Biochemist: Our target is the ribosomal silencing factor RsfS from an Actinomycetes bacterium, a protein that binds the large ribosomal subunit and hinders it from joining the small one. The binder is a nanobody. Numbering simply runs along each chain from its first residue.
The target's sequence is: MAKIILQSEVKIRHKEEIKERENSLTKGLKLDRENTTDIVRYVARLADSKGADYISILEMKNRLIITDFFIIIGAKNTRLTSSLEDEIKVSLKPFGLLPIRTSGTIDANWILMDYDDFVVHIFTEEFRQFYDLERLWKDSKTVEWENQ
The starting nanobody's sequence is: QVQLQESGGGLVQAGGSLRLSCAASGSNFATLTMGWYRQAPGKEREFVAGIRDDGSTLYADSVKGRFTISRDNAKNTVYLQMNSLKPEDTAVYYCAVIDIELILRNNGFSPDTIYWGQGTQVTVSS

A model of the two together, with the target as the first chain:
């Protein structure tokens, strides 16, 4: 509740800083819809800016799964996992990127957003550590996203 | 398809113990992640405990130190040992199968990737 107010409405100075950051993310970064690597890096940076505790991008190349990337996000609680789902959906929509579907467990401890060429996994941190999806792809390469 | 049957629920005094069982059929049980959820009257279903194929576990904070999840792959069965029961543990307890491979292969949760049992009632009297 207080974070929504901070994000959207309440402090003129903070609101201006947030708007400048958002404009920088969309105007200073030309997102190529046909370059999936650029898209998954953008999603990682967005999740980081919105308070995710853990972010990893796995390249799924030559695997049994019909997708090119997993983005694995850990968050401290289910309010943040749900908020991240909404933020990602809203931020990608202007670029014409819509999920084929989204799904989650009953209680939002694991939310999955299927964008066809990549899949976003949003976990609470305890559930991320429990499922430990990275163990299934120990030899997979991670994609650097912080300096790109 | 996976079918789940819970058993072992009942009425117990506060401070007592119960052991729930969940028998699974129609799947390769040894590769599945299993969980227990519960639903108290007027409340939403909530996570209680989970166990991975390699035996790793996770517990809700409200049950840590009192409940123990375990599995017997030879019997296709998962157990929930509930000790030091409290009235707030009163709920219908559901077994769940989460097939991680199918979830990842389907890029999502669906009726084919999460299976629920019928539930077993646990009532803890004060």
């Amino acid at each position: 509740m207080a974070k929504i107010i901070l994000q959207s409405e309440v402090k003129i100075r903070h609101k201006e800083e947030i708007k400048e950051r958002e404009n920088s993310l969309t105007k200073g970064l030309k997102l190529d819809r046909e370059n999936t690597t650029d898209i998954v890096r953008y999603v990682a940076r967005l999740a980081d800016s919105k308070g995710a505790d853990y972010i990893s991008i796995l390249e799924m190349k030559n695997r049994l799964i019909i997708t090119d990337f997993f983005i694995i996000i850990g968050a401290k609680n289910t309010r943040l996992t749900s908020s991240l789902e909404d933020e990602i959906k809203v931020s990608l929509k202007p670029f014409g990127l819509l999920p084929i579907r989204t799904s989650g467990t009953i209680d939002a401890n694991w939310i999955l957003m299927d964008y066809d060429d990549f899949v976003v996994h949003i976990f609470t941190e305890e559930f991320r550590q429990f499922y430990d999806l990275e163990r299934l792809w120990k030899d997979s390469k991670t994609v650097e996203w912080e300096n790109q | 398809q996976v079918q789940l049957q819970e058993s072992g629920g009942g009425l117990v005094q506060a401070g007592g113990s119960l052991r729930l069982s969940c028998a699974a059929s129609g799947s390769n049980f040894a590769t599945l992640t299993m969980g227990w959820y519960r639903q108290a009257p007027g409340k939403e279903r909530e996570f209680v405990a989970g166990i991975r194929d390699d035996g790793s576990t996770l517990y809700a904070d409200s049950v840590k130190g009192r409940f123990t999840i375990s599995r017997d792959n030879a019997k296709n069965t998962v157990y929930l040992q509930m000790n030091s029961l409290k009235p707030e543990d009163t709920a219908v307890y559901y077994c769940a199968v989460i097939d991680i491979e199918l979830i990842l292969r389907n890029n999502g949760f669906s009726p084919d990737t999460i299976y629920w049992g019928q539930g077993t009632q646990v009532t803890v009297s004060s």
What does the site look like?

Structural biologist: It has two parts. One is a set of strands and loops with greasy residues such as Phe70, Trp110 and Leu112, alongside charged ones: Arg101, Asp114 and Asp116. The other is a helix carrying Glu126, Phe127, Phe130, Tyr131 and Arg135. The binder's CDR2 lies over the helix, while its long CDR3 reaches the strands and the helix's far end. Everything we discuss, structures and binding effects alike, comes from computer prediction, not experiment.

Biochemist: Start in CDR3, with Gly108Phe and Phe109Met together. Would this variant be a stronger or a weaker candidate for binding the target?

Structural biologist: Weaker, it seems from the predictions, so the starting design remains the current lead. There, the binder's Phe109 lies against the target's Ser103, Gly104, Thr105 and Trp110, and Gly108 makes only light contact nearby. In the variant, neither Phe108 nor Met109 holds a steady target contact. Perhaps the bulky Phe108 doesn't fit where glycine did, but the pair can't be separated.

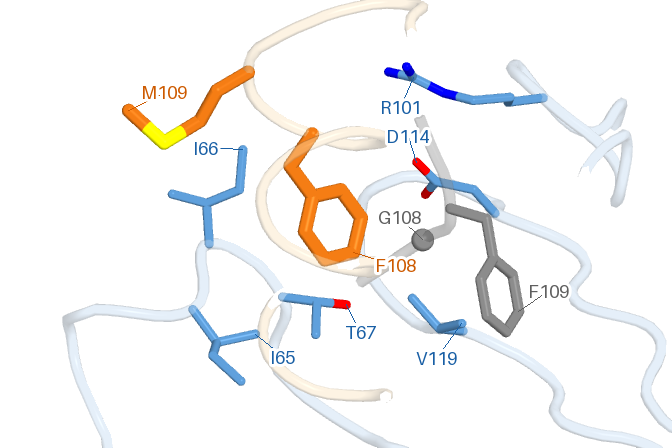
Gly108Phe and Phe109Met, with the old binder laid onto the new pose: old side chains gray, new ones orange, and target residues Ile65, Ile66, Thr67, Arg101, Asp114 and Val119 blue. Only one of the repeated predictions is pictured each time, with dashes for its possible hydrogen bonds; only those that persist from model to model count as bonds in the text.

Biochemist: Now Gly108Thr alone. Does it weaken the interaction between the binder and the target?

Structural biologist: No, the predicted interaction tightens, and this variant becomes the current lead. Gly108 has no side chain to offer. Thr108 lies against the target's Arg101 and hydrogen-bonds to Ser103, while neighbouring Asn107 gains a hydrogen bond to Thr67. The likely reason is that a small polar side chain suits this polar spot.

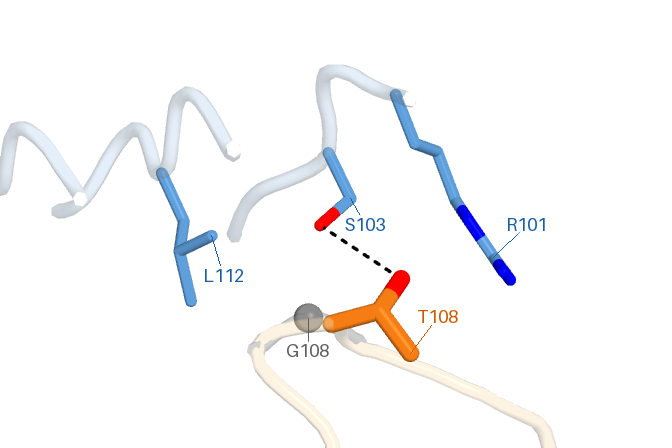
Gly108Thr beside target residues Arg101, Ser103 and Leu112.

Biochemist: What's the binding verdict on Phe109Tyr, next door?

Structural biologist: Unfavorable: weaker predicted binding, and the lead stands. Phe109 contacts Ser103, Gly104, Thr105, Trp110 and Leu112, and its backbone hydrogen-bonds to Ser103. Tyr109 retains only Leu112, and Asn107 loses its bond to Thr67. This is a single substitution, so the effect belongs to it. The added hydroxyl, which makes the ring larger and more polar, may be what this spot tolerates poorly.

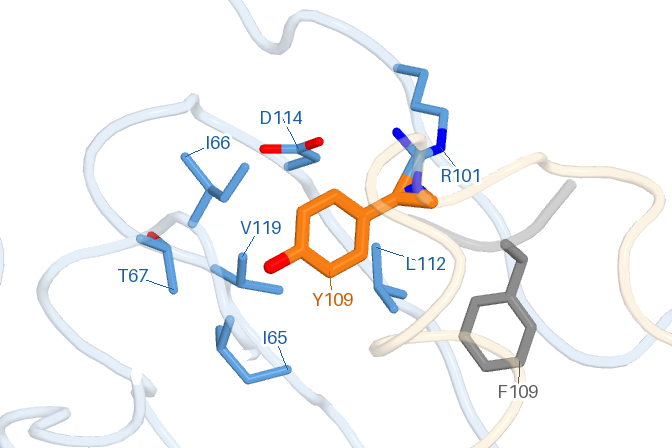
Phe109Tyr, with the old binder laid onto the new pose, near target residues Ile65, Ile66, Thr67, Arg101, Leu112, Asp114 and Val119.

Biochemist: Next, Leu58Asn in CDR2 with Thr108Asn in CDR3. Does this pair reduce binding to the target?

Structural biologist: Yes, it reduces predicted binding by a large margin, so the lead is unchanged. Leu58 rests on the target helix at Glu126, Phe127 and Phe130, and Thr108 serves Arg101 and Ser103. The variant's modelled placement is too uncertain to read new contacts from. Swapping greasy leucine for polar asparagine beside two phenylalanines is a plausible cause, though Thr108Asn may share the blame.

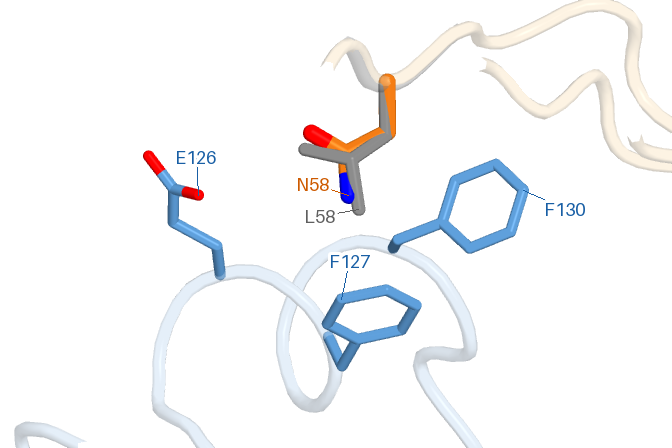
Leu58Asn, with the variant laid onto the earlier design's pose, near target residues Glu126, Phe127 and Phe130.

Biochemist: Staying in CDR2, take Arg52Pro with Leu58Phe. Stronger or weaker as a candidate?

Structural biologist: Much weaker, it seems from the predictions, and the lead stays. Arg52 hydrogen-bonds to the backbone of the target's Phe130 and forms a salt bridge with Asp132, although Arg135, of like charge, is close by. Proline can do neither job, which probably matters. Leu58Phe stays greasy but is bulkier, and its share can't be isolated. Here too, the model gives no dependable view of the new contacts.

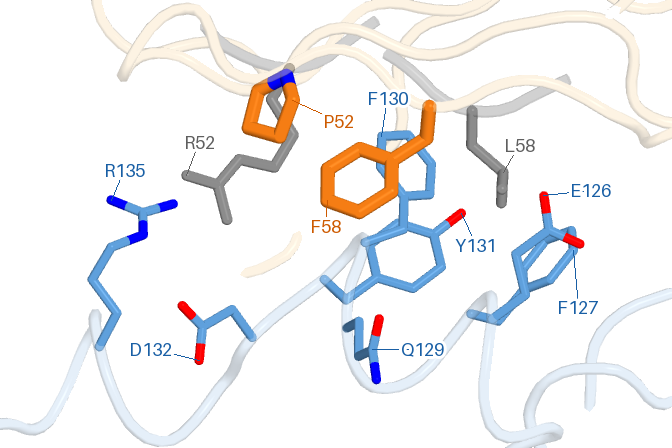
Arg52Pro and Leu58Phe near target residues Glu126, Phe127, Gln129, Phe130, Tyr131, Asp132 and Arg135.

Biochemist: Back to CDR3: Asn107Arg with Asp112Glu. Does the pair weaken the interaction?

Structural biologist: No, the interaction is predicted to tighten, and both substitutions are carried into the new lead. Asn107 bonds to Thr67 and lies against Asp114 and Val119. Arg107 forms salt bridges with Asp114 and Asp116 and hydrogen-bonds to the backbone of Ile66 and Asp116. A positive charge facing two acidic residues is the natural explanation, even with Arg101 nearby. Residue 112 has no steady target contact before or after, so the contacts say nothing for Asp112Glu. Over the helix, Asp54 gains a salt bridge with Arg135.

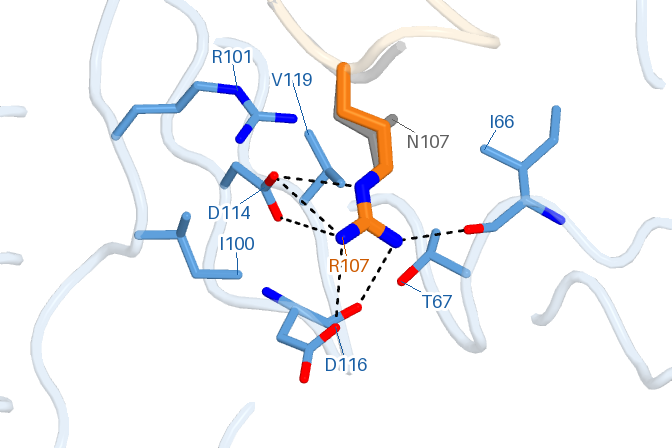
Asn107Arg near target residues Ile66, Thr67, Ile100, Arg101, Asp114, Asp116 and Val119.

Biochemist: What's the binding verdict on Asp53Glu, in CDR2, with Ile100His, in CDR3?

Structural biologist: Unfavorable: much weaker predicted binding, so the lead holds. Glu53 preserves Asp53's salt bridge with the target's Arg135. Ile100, however, sits against Tyr131, whereas His100 moves to Leu136. The whole pose shifts, and Asn106 loses its backbone hydrogen bond to Arg101. Histidine's polarity may suit this greasy area less well than isoleucine, but the two substitutions came together.

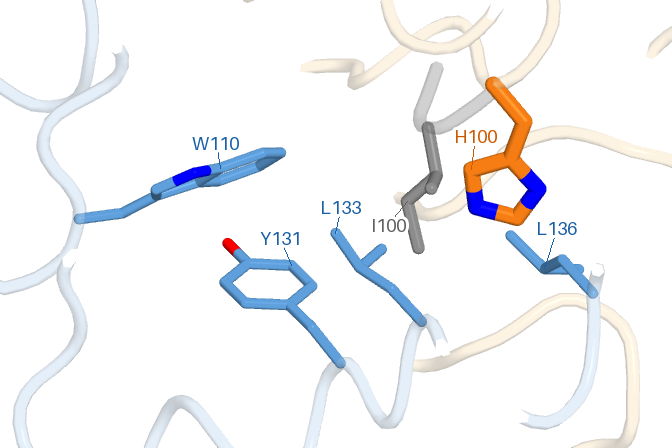
Ile100His near target residues Trp110, Tyr131, Leu133 and Leu136.

Biochemist: And Arg107Trp with Phe109Val, both in CDR3: does that reduce binding to the target?

Structural biologist: Yes, predicted binding falls sharply, and the lead is unchanged. Trp107 still lies against Asp114 and Val119, and adds Gln7 and Arg101, but it can't replace Arg107's salt bridges with Asp114 and Asp116. Val109 touches only Gly104, far less than Phe109 covers. Losing the charge and losing the large ring are both credible causes. The pose also shifts, so neither can be singled out.

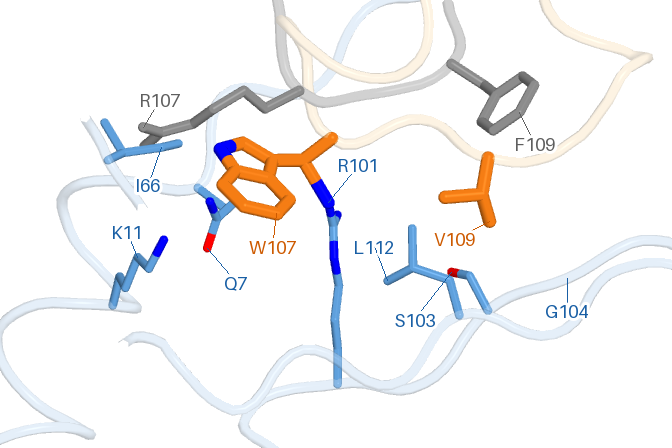
Arg107Trp and Phe109Val, with the old binder laid onto the new pose, near target residues Gln7, Lys11, Ile66, Arg101, Ser103, Gly104 and Leu112.

Biochemist: Consider Gly50Arg in CDR2 with Ile100Val in CDR3. Would that be a stronger or a weaker candidate?

Structural biologist: Much weaker, by prediction, and the lead remains. The new contacts look harmless: Arg50 lies against Phe130, which Gly50 only grazes, and Val100 still meets Tyr131. But Arg52 loses its hydrogen bond to Tyr131's backbone, and Asp54 loses its salt bridge with Arg135. The bulk of Arg50 may disturb these neighbours. Even so, the contacts only partly explain so large a drop.

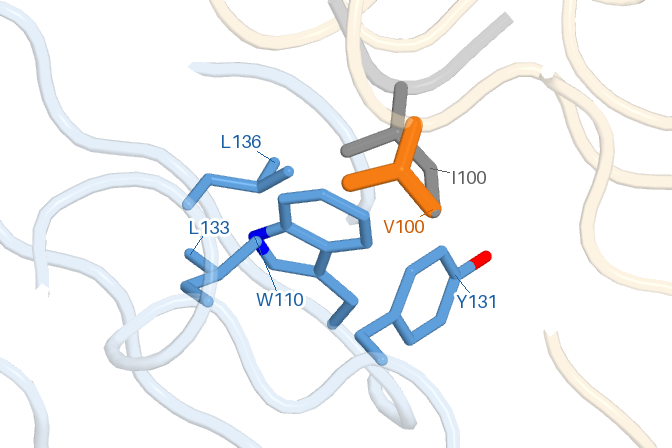
Ile100Val near target residues Trp110, Tyr131, Leu133 and Leu136.

Biochemist: Does pairing Leu58Glu with Leu104Arg weaken the interaction?

Structural biologist: Yes, it is predicted to weaken it greatly, so the lead stays. Leu58 covers Glu126, Phe127 and Phe130, while Leu104, in CDR3, nestles against Phe70, Leu133 and Trp137. The pair puts a charge into each of these greasy contacts, and Glu58 would also face Glu126, a like charge. That is probably costly, though the shares can't be split and the modelled pose is too unsure to show what replaces the old contacts.

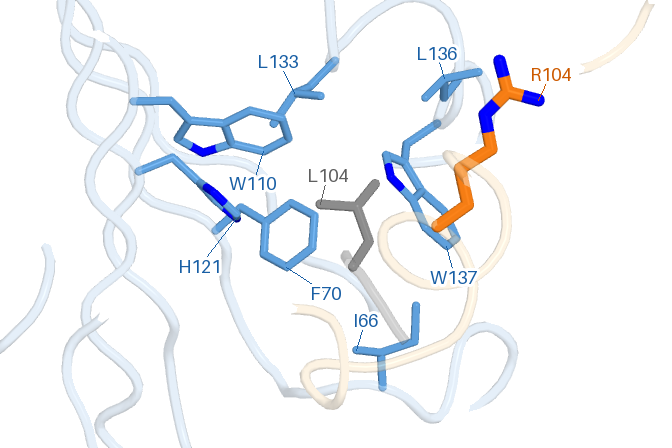
Leu104Arg, with the variant laid onto the earlier design's pose, near target residues Ile66, Phe70, Trp110, His121, Leu133, Leu136 and Trp137.

Biochemist: What's the verdict on Ile100Tyr with Phe109Glu, both in CDR3?

Structural biologist: Unfavorable: much weaker binding is predicted, and the lead is kept. Tyr100 leaves Tyr131 for Trp110, Leu133 and Leu136, so it isn't short of contacts. Glu109 has no steady target contact where Phe109 had five partners. A negative charge is a poor substitute for a ring beside Trp110 and Leu112, which may be much of the trouble. The pose shifts as well, and Ile100Tyr could contribute.

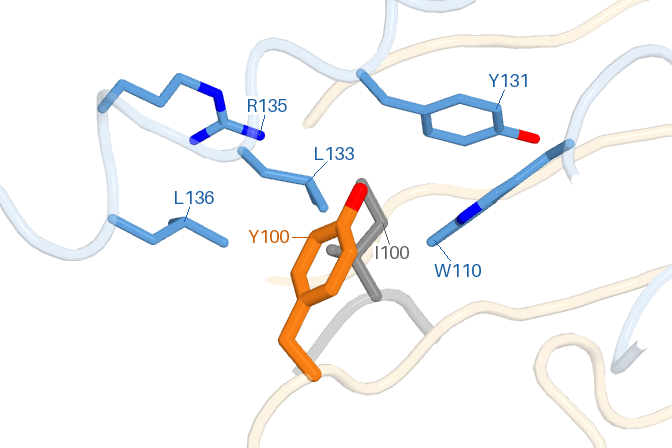
Ile100Tyr near target residues Trp110, Tyr131, Leu133, Arg135 and Leu136.

Biochemist: Does Glu101Leu with Arg105Ile, again in CDR3, reduce binding to the target?

Structural biologist: No, predicted binding increases, and both substitutions enter the current lead. Glu101 has no steady contact, and Arg105 merely brushes Ile66. Leu101 lightly touches Ile65, while Ile105 settles against Leu64. Replacing charged side chains with greasy ones beside this greasy loop is a reasonable explanation. Ile105 makes the firmer contact, but the pair was never separated.

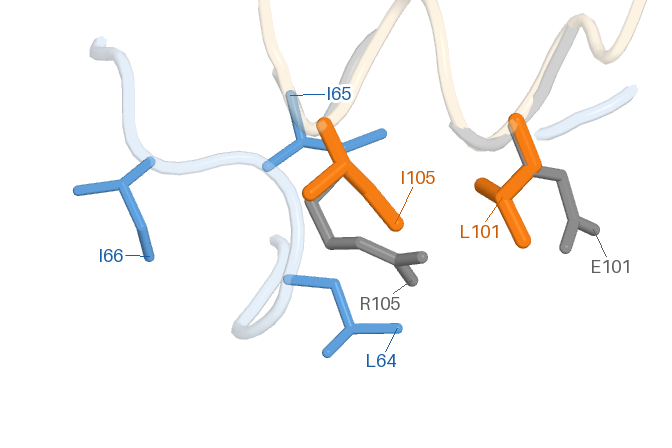
Arg105Ile and Glu101Leu near target residues Leu64, Ile65 and Ile66.

Biochemist: In CDR1, would the Thr33Gly variant be stronger or weaker?

Structural biologist: Weaker, it seems from the predictions, so the lead stands. Thr33 lies against the target's Phe130. Glycine has no side chain to do that, and Ile98 also loses its contact with Tyr131. With only one substitution made, the predicted loss can be assigned to it.

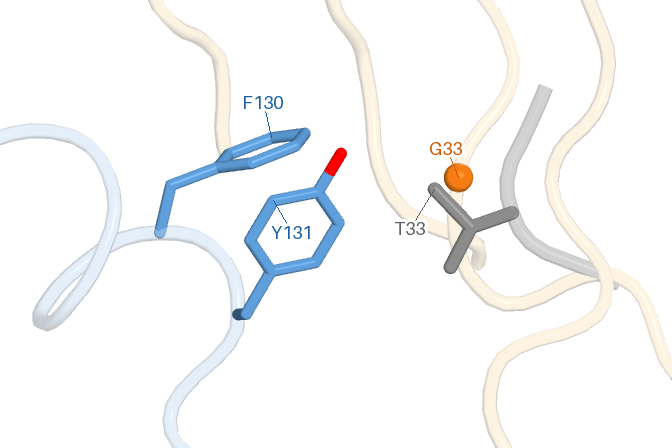
Thr33Gly near target residues Phe130 and Tyr131.

Biochemist: Does Phe109Pro with Glu112Asp, in CDR3, weaken the interaction?

Structural biologist: Yes, the predicted interaction weakens greatly, and the lead is unchanged. Pro109 touches Ser103 and Leu112 but loses Gly104, Thr105, Trp110 and the backbone hydrogen bond to Ser103. Thr108 loses its own bond to Ser103. Proline is smaller than phenylalanine and not aromatic, so it probably fills the spot poorly. Residue 112 lacks a steady target contact in either form, so its part is unclear.

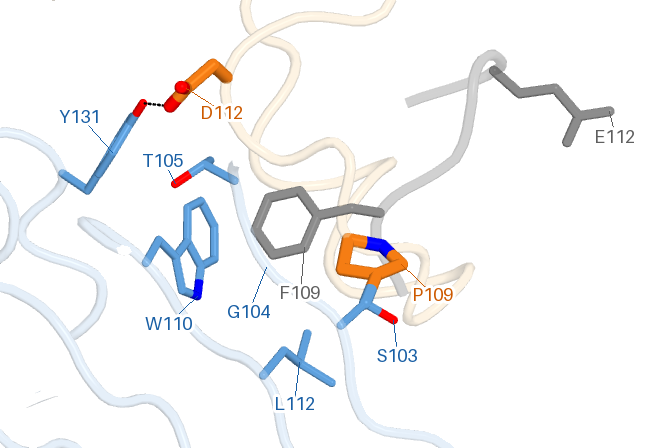
Phe109Pro and Glu112Asp near target residues Ser103, Gly104, Thr105, Trp110, Leu112 and Tyr131.

Biochemist: And the verdict on Ile105Tyr with Phe109Leu, also in CDR3?

Structural biologist: Unfavorable: weaker predicted binding, so the lead remains. Leu109 keeps the backbone bond to Ser103 and most of Phe109's contacts, losing only Thr105. Tyr105 just grazes Leu64 and Ile65, where Ile105 sits firmly on Leu64. Leucine's smaller, non-aromatic side chain may also cost something, but the pair doesn't show which change matters more.

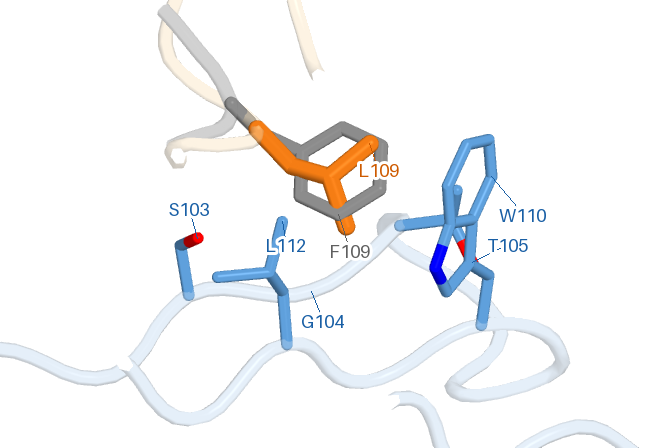
Phe109Leu near target residues Ser103, Gly104, Thr105, Trp110 and Leu112.

Biochemist: Does Gly50Gln, in CDR2, with Thr108Ser, in CDR3, reduce binding to the target?

Structural biologist: Yes, it is predicted to reduce it, and the lead is retained. Gln50 gains contact with Phe130 and a hydrogen bond to Tyr131. Ser108 still touches Arg101 but loses Thr108's hydrogen bonds to Arg101 and Ser103, and Ile98 comes away from Tyr131. Those losses may outweigh the gains, though the pair leaves each share open.

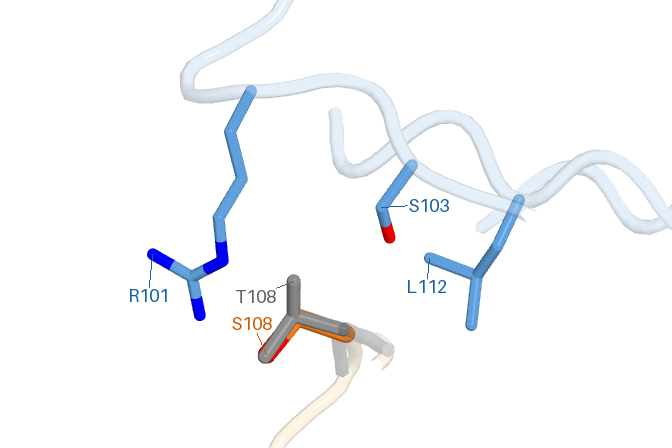
Thr108Ser near target residues Arg101, Ser103 and Leu112.

Biochemist: So which design comes out best overall?

Structural biologist: The one carrying Gly108Thr, Asn107Arg, Asp112Glu, Glu101Leu and Arg105Ile, predicted to bind far better than the start. Whether it truly binds is unknown.
Its sequence is: QVQLQESGGGLVQAGGSLRLSCAASGSNFATLTMGWYRQAPGKEREFVAGIRDDGSTLYADSVKGRFTISRDNAKNTVYLQMNSLKPEDTAVYYCAVIDILLILINRTFSPETIYWGQGTQVTVSS

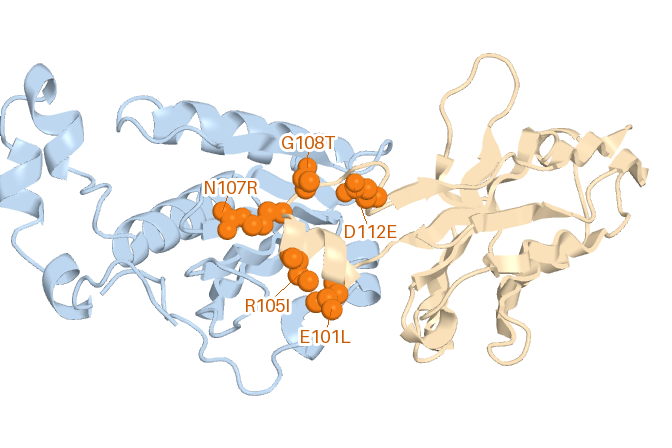
The whole final complex, with the target pale blue, the binder pale orange, and the side chains that differ from the start as orange spheres.

Biochemist: What does this target want from a binder, then?

Structural biologist: On the strand side, the predictions favor a positive charge at 107, facing Asp114 and Asp116, and threonine at 108, reaching Arg101 and Ser103. Phenylalanine at 109 outranks all six replacements tried, though only tyrosine was tested alone. Position 105 appears to want a compact greasy side chain against Leu64, and 104 a greasy one among Phe70, Leu133 and Trp137.

On the helix side, they favor leucine at 58 over Phe127 and Phe130, arginine at 52 near Asp132, acidic residues at 53 and 54 for Arg135, and threonine at 33 against Phe130. Isoleucine at 100 and glycine at 50 also look best left alone, but every change there came with another, so that advice is tentative.

Biochemist: And what should a designer avoid?

Structural biologist: Charges in the greasy contacts at 58, 104 and 109, and loss of the positive charge at 107. Nor should new contacts be trusted by themselves: the variants with Arg50, Gln50 and Tyr100 all gained some and were still predicted to bind less well.